The target is a DUF6036 domain-containing protein from a Euzebyales bacterium.

Target sequence: MSGYPLLDAARLRAAFGLLDRALARRRVKADVLLYGGAAMLLAYDADRSTRDADSVFRPDGPVLEAAAEVADELGLGRGWLNQQASVYLPPAATTHERAVFDRPVHDGPNLRVTAMNPRYLLAMKVHASRGDQDVTDIGVLADALGLADATEVLAVAQDVYGDEPLPARSRPAVETALERRGGERGRNGS

Starting binder: DDDDDDQRAFILKFIRYMIKKIRKLKRKIRRADPDSRRRIRRKLRRIRRRLRRLMRRFFRRRR

Backbone model:
């Protein structure tokens, strides 16, 4: 029931391998566009786990059927691959998805999985800024983008959201994330 | 052409999900305490703004 296992990178890769084969049996080719924790795990080597793979995928019907088969085979929850958080995607992810989801994480005969690039994923984490995991992820993504200045990080996020103001909590979250990364680089890069 | 039709179908998916989320939040706000109601109202305003933008793009062609 609520005891479904968390997904690490190895389990996610196995799940997408099985999804590819299930789609092959259906003679369907599909795209899965990843963001959230699954994108952090697979594209940015984040040291974490996740409960599900936040995504947008097509075609819907065959992917849902194949994902249910994968869930049964691996003992995963039925929502392990889901599209519900897509309401929170920034505008460009819905209108220019190929430019936004450009980091390949799986490329098989019947399945292509791409992750959101770090600019947009950073913006989503900055906008969310709800907990310690978001703070950690901001740091990882800021490093990937070569950003060390809080004002630059906030500017990237604001640019992605246009005239939609960022929450007030975003600045302190970004500052904390960069302070942690600076401390880590000082210890590691001495 | 086919890329425009695919893009419009993709946008339509997001429109449907946003309408569904708005309906959920409207039901939730009716039973919420005052602090929760304020948070839900902010979320509704944000999603409605995004939905309006998508609707405009869905019904317009790029030049």
């Amino acid at each position: 029931m609520s005891g479904y296992p968390l997904l690490d990178a190895a389990r996610l890769r196995a799940a997408f391998g099985l999804l590819d084969r299930a789609l092959a049996r259906r003679r369907v080719k599909a795209d899965v566009l990843l963001y959230g924790g699954a994108a952090m795990l697979l594209a940015y080597d984040a040291d974490r786990s996740t409960r599900d793979a936040d995504s947008v995928f097509r075609p819907d019907g065959p992917v849902l059927e194949a994902a249910a088969e994968v869930a049964d085979e691996l003992g995963l929850g039925r929502g392990w691959l889901n599209q519900q958080a897509s309401v929170y995607l920034p505008p460009a992810a819905t209108t220019h998805e190929r430019a936004v989801f450009d980091r390949p994480v799986h490329d098989g005969p019947n399945l292509r999985v791409t992750a959101m690039n770090p600019r947009y994923l950073l913006a989503m984490k900055v906008h969310a800024s709800r907990g310690d995991q978001d703070v950690t992820d901001i740091g990882v993504l800021a490093d990937a983008l070569g950003l060390a200045d809080a004002t630059e990080v906030l500017a990237v996020a604001q640019d992605v959201y246009g005239d939609e103001p960022l929450p007030a909590r975003s600045r302190p979250a970004v500052e904390t994330a960069l302070e942690r990364r600076g401390g880590e680089r000082g210890r590691n890069g001495s | 052409d086919d890329d425009d039709d695919d893009q419009r179908a993709f946008i339509l998916k997001f429109i449907r999900y946003m309408i569904k989320k708005i309906r959920k939040l409207k039901r939730k706000i009716r039973r919420a305490d005052p602090d929760s109601r304020r948070r839900i109202r902010r979320k509704l305003r944000r999603i409605r703004r995004r939905l309006r933008r998508l609707m405009r793009r869905f019904f317009r062609r790029r030049r």

All structures and outcomes here are model predictions, not experimental results.

So, Y17H/K21E/L54M in the starting binder: good idea or bad idea for binding?

Result: Bad idea; predicted binding drops sharply. In the template, the best design so far, Y17 hydrogen-bonds to target Q83 and rests against Q83 and Q84. Binder K21 lies on target V87, and L54 grazes target T94. The variant finds no reliable placement, and no single mutation can be blamed.

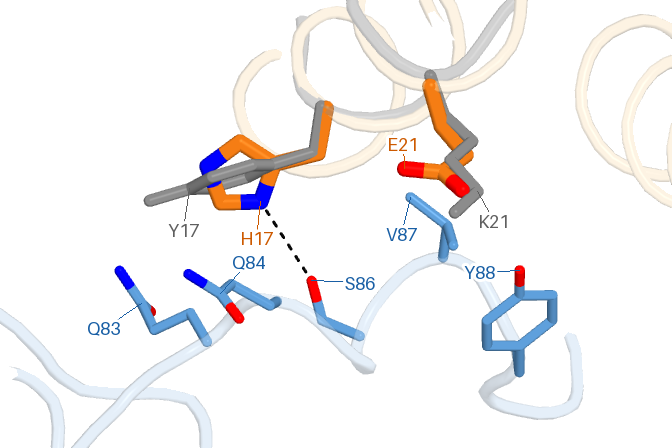
Y17H and K21E near target Q83, Q84 and V87, with old side chains gray, new ones orange and target residues blue. The close-ups each come from a single predicted structure, whose polar contacts are dashed; the discussion ignores those that don't recur across predictions.

What is the expected binding outcome of I47M?

Result: Probably much weaker binding, so the template stays. I47, in the binder's second helix, makes no consistent contact with the target, yet methionine leaves the complex uncertain. The contacts do not explain this.

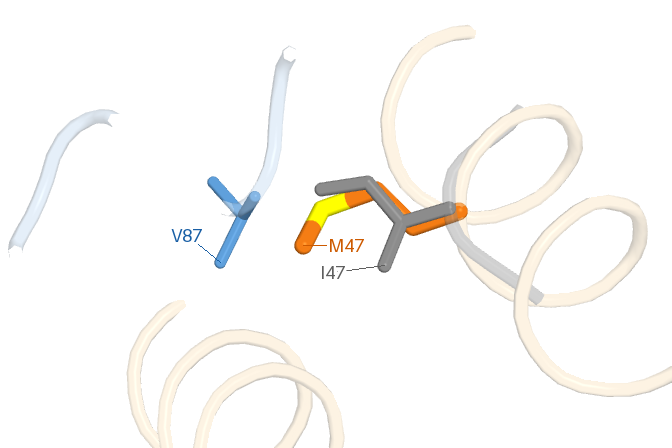
I47M, overlaid on the template's pose, near target V87.

Should we expect F10K/M18K/R50H to boost binding?

Result: No, expect a steep decline, with no dependable pose. In the template, F10 covers target V56 and E97, and M18 meets target V87. Binder R50 hydrogen-bonds to the V87 backbone and forms a salt bridge with target E164. Putting two charged lysines in hydrophobic positions is plausibly costly, though their effect cannot be separated from that of R50H.

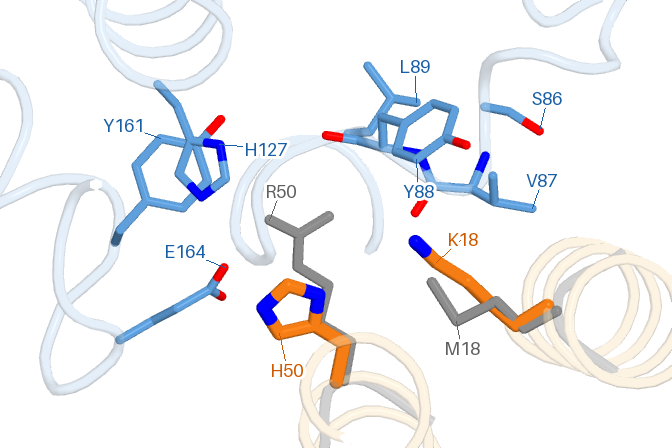
R50H and M18K, overlaid on the template's pose, near target V87, Y88 and E164.

True or false: R46L would cost the binder some of its predicted binding.

Result: False; it is predicted to gain, and R46L enters the template. In the second helix, arginine leans on target H127, whereas leucine settles against target E164. The old residue makes no salt bridge, so a compact, helix-friendly side chain may serve better than a long charged one.

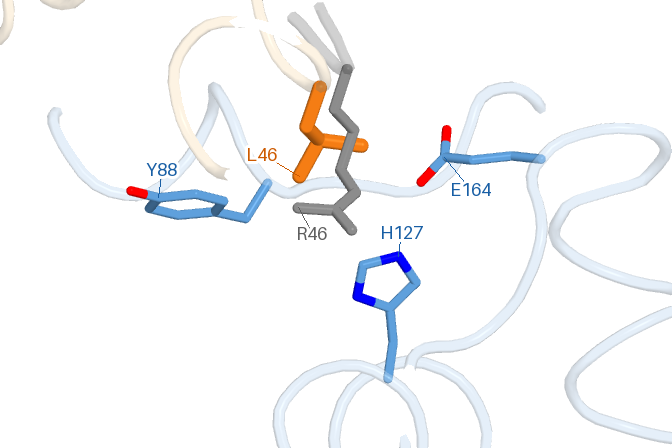
R46L beside target Y88, H127 and E164.

Does the R50H variant gain or lose affinity for the target?

Result: It loses a great deal of predicted affinity and is set aside. Template R50 hydrogen-bonds to the backbone of target V87 and Y88, lies against Y88 and pairs with the charge of E164. With histidine, the binder has no convincing position. In these surroundings, the shorter, mostly neutral ring apparently cannot replace those links.

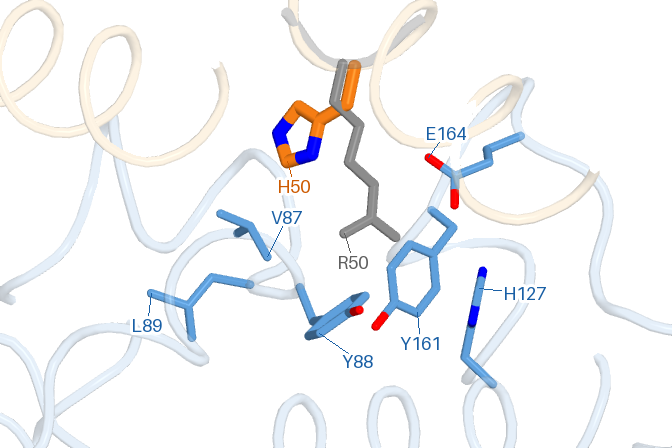
R50H, overlaid on the template's pose, near target V87, Y88 and E164.

Is this binder improved by Y17N?

Result: It appears not; modelled binding worsens greatly, and no clear pose remains. Tyrosine, in the first helix, offers both a hydrogen bond to target Q83 and a broad surface against Q83 and Q84. Asparagine can hydrogen-bond too, but probably lacks the reach and bulk needed here.

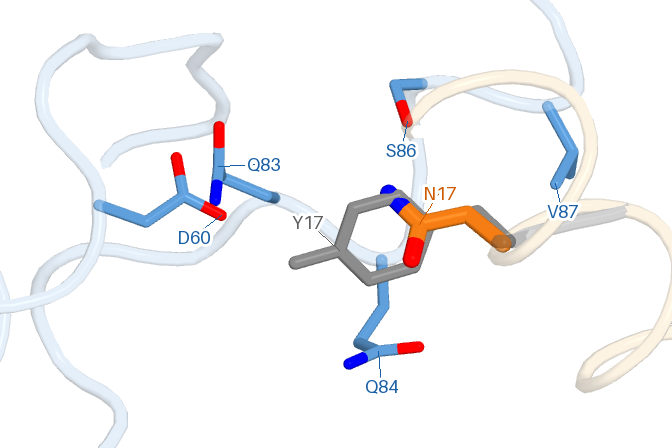
Y17N, overlaid on the template's pose, near target Q83 and Q84.

Now F14I/K21H/R50H: good idea or bad idea for binding?

Result: Good idea; predicted affinity rises, and all three mutations join the template. Binder I14 keeps phenylalanine's contacts with target V56 and T94 but gives up S86 and L89. H21 still rests on target V87 and adds a hydrogen bond to Y88. H50 trades arginine's links to target V87 and Y88 for a bond to the L89 backbone and contact with P91, and it hydrogen-bonds to E164 in place of the salt bridge.

Nearby, binder I11 gains contact with target T94 and T95, and K13 with V56, while Q7 loses a bond to the T94 backbone. Since R50H alone fares badly on the same template, its partners matter. Perhaps they let the helices sit in a way that suits histidine.

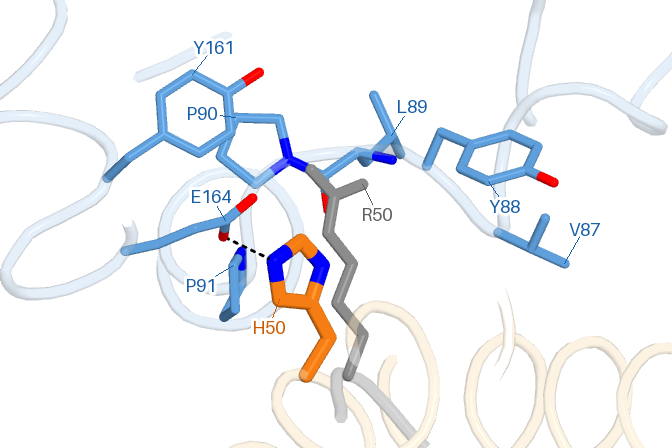
R50H among target Y88, L89, P91 and E164.

What is the expected binding outcome of I14L/Y17K?

Result: Probably greatly diminished binding, and the template stands. Its I14 fits against target V56 and T94, while Y17 now hydrogen-bonds to target D60 and Q83. Leucine changes the branching, and lysine replaces a ring with a flexible, charged chain. Either could be responsible, as the variant has no trustworthy pose to inspect.

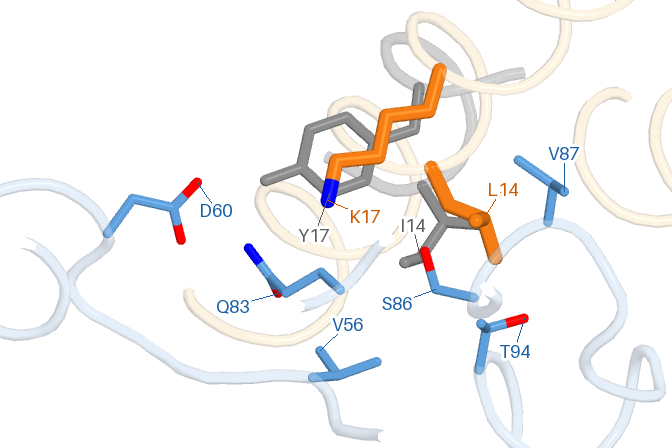
Y17K and I14L near target V56, D60, Q83 and T94.

Should we expect K13R/R57E to boost binding?

Result: No, expect a decline, so neither is kept. Binder R13 preserves lysine's salt bridge to target D60 and its hydrogen bonds to Q83 and the F57 backbone, but loses contact with V56. Position 57 touches target T95 either way, and binder R61 gains a bond to the T95 backbone. These changes explain little, though the new negative charge may be unwelcome opposite a face with several acidic residues.

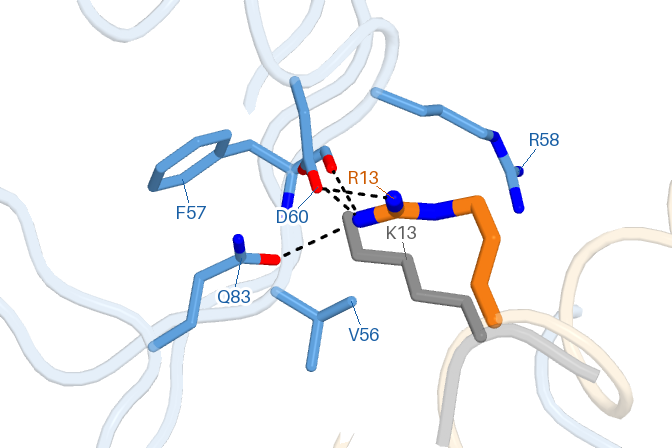
K13R beside target V56, F57, D60 and Q83.

True or false: Y17G/L46A/R53M would cost the binder some of its predicted binding.

Result: True; the predicted loss is large, and the pose becomes uncertain. In the template, Y17 bonds to target D60 and Q83, L46 lies against target Y88 and E164, and R53 against target P91. Glycine and alanine remove much of that surface, and glycine also tends to destabilize helices, so the causes may be several.

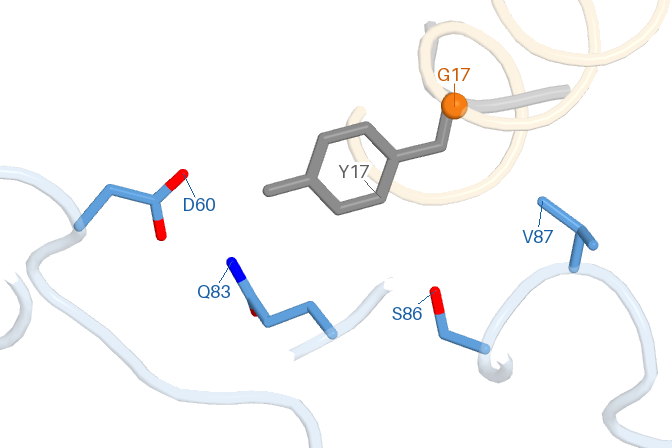
Y17G near target D60 and Q83.

Does the F10L variant gain or lose affinity for the target?

Result: It gains predicted affinity and becomes the template. Leucine retains phenylalanine's contacts with target V56, T94 and E97, dropping L33. Binder K13 also leaves target V56, and H21 loses its bond to target Y88. Lost contacts hardly explain a gain, but a smaller hydrophobic side chain may fit this patch more comfortably.

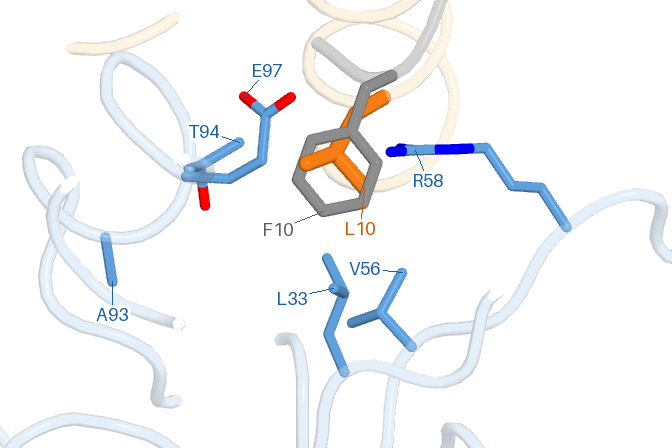
F10L among target L33, V56, T94 and E97.

Is this binder improved by R49E/R53N?

Result: It appears not; computed binding worsens, and both arginines stay. Binder position 49 still touches target E164, but a salt bridge gives way to two neighboring negative charges. N53 maintains arginine's contact with target P91, and binder R57 gains a hydrogen bond to target T95. The charge reversal is the likelier cause, although it is not tested alone.

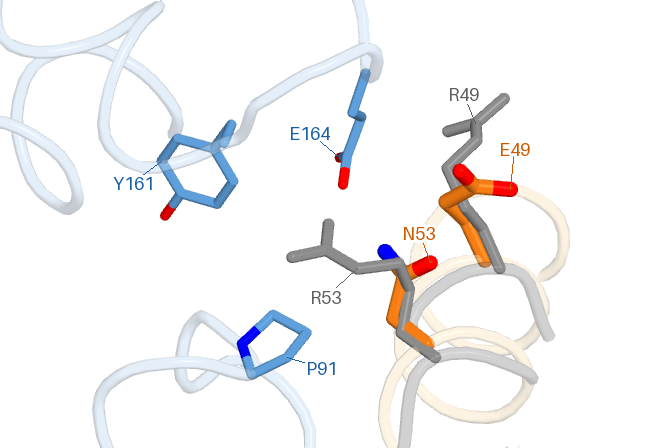
R53N and R49E near target P91, Y161 and E164.

How about Q7M/L10E: good idea or bad idea for binding?

Result: Bad idea; modelled binding falls a long way, with no credible pose. Template Q7 hydrogen-bonds to the backbone of target T95, which methionine's side chain cannot do. Glutamate at binder position 10 would put a negative charge against hydrophobic V56 and acidic E97 on the target. Both mutations could contribute.

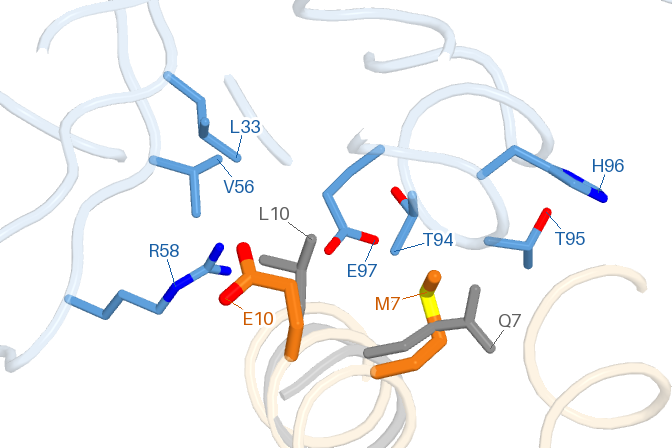
L10E and Q7M, overlaid on the template's pose, near target V56, T95 and E97.

What is the expected binding outcome of D3Q/I14K/H50N?

Result: Probably much reduced binding, so the template is unchanged. Binder Q3 loses aspartate's salt bridge to target R98. K14 hydrogen-bonds to target S86 and still touches T94, but leaves V56. N50 keeps the bond to the target's L89 backbone while losing P91 and E164.

Elsewhere, binder Y17 gains contacts with target Q83 and V87, and K43 with Y88, but L10, I11 and K13 lose their links to target V56, T94 and F57 respectively. The new interactions apparently cannot offset losses on both helices.

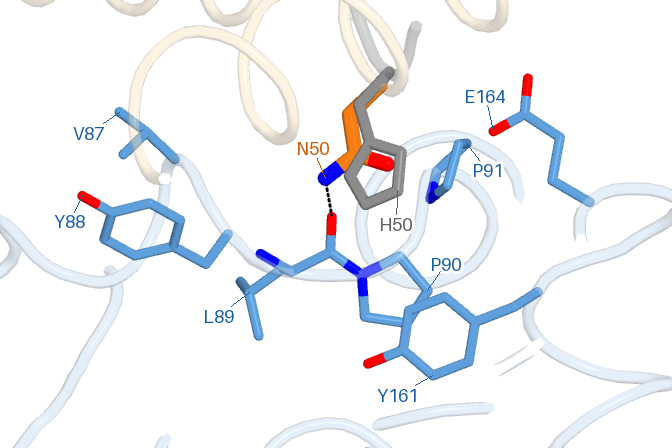
H50N among target L89, P91 and E164.

Should we expect D6R/Y17M to boost binding?

Result: Yes, a boost is predicted, and both are carried forward. Binder D6 only brushes target R58, while R6 lies against it, despite the nearby positive charges of target R58 and R98. M17 gives up tyrosine's hydrogen bond to target Q83 but stays against that residue, and binder H21 regains its bond to target Y88. Neither mutation can claim the credit alone, but position 17 evidently can do without its hydrogen bond here.

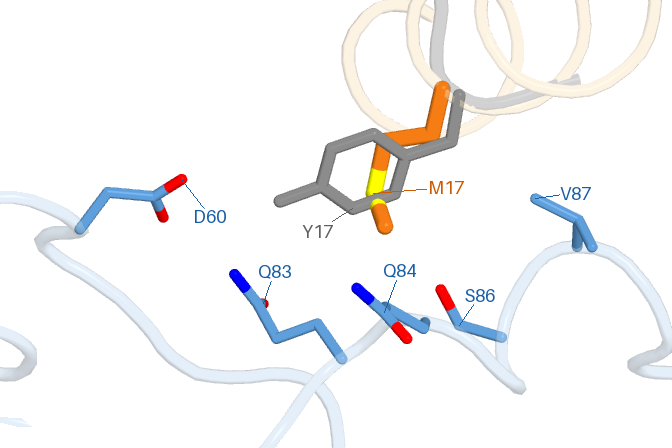
Y17M near target D60, Q83 and V87.

This last variant, carrying D6R/F10L/F14I/Y17M/K21H/R46L/R50H, is the best overall. It has a confidently modelled interface and is predicted to bind far better than the starting design.

Final binder: DDDDDRQRALILKIIRMMIKHIRKLKRKIRRADPDSRRRIRRKLRLIRRHLRRLMRRFFRRRR

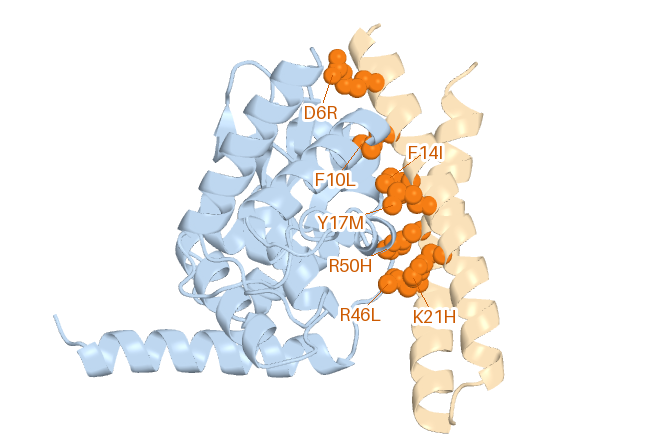
The final complex, with the target pale blue, the binder pale orange and side chains that differ from the start as orange spheres.

What does this target want from a binder? On the first helix, the predictions favor medium-sized hydrophobic side chains: L10, I11 and I14 around target T94, M17 against Q83, and M18 against V87. Polar links surround them, from binder D3 to target R98, Q7 to T95, K13 to F57, D60 and Q83, and H21 to Y88. R6 is accommodated alongside M17.

On the second helix, they favor L46 and I47 against target Y88, and arginines at 49 and 53 near acidic target D163 and E164. Histidine at 50 links target L89, P91 and E164, but is favored only together with F14I/K21H.

The predictions argue against I47M, R50H on its own, and short side chains at binder position 17. Less certainly, because these mutations come in groups, they discourage charges at 10, 14, 17 and 18, and glutamate at 21, 49 and 57.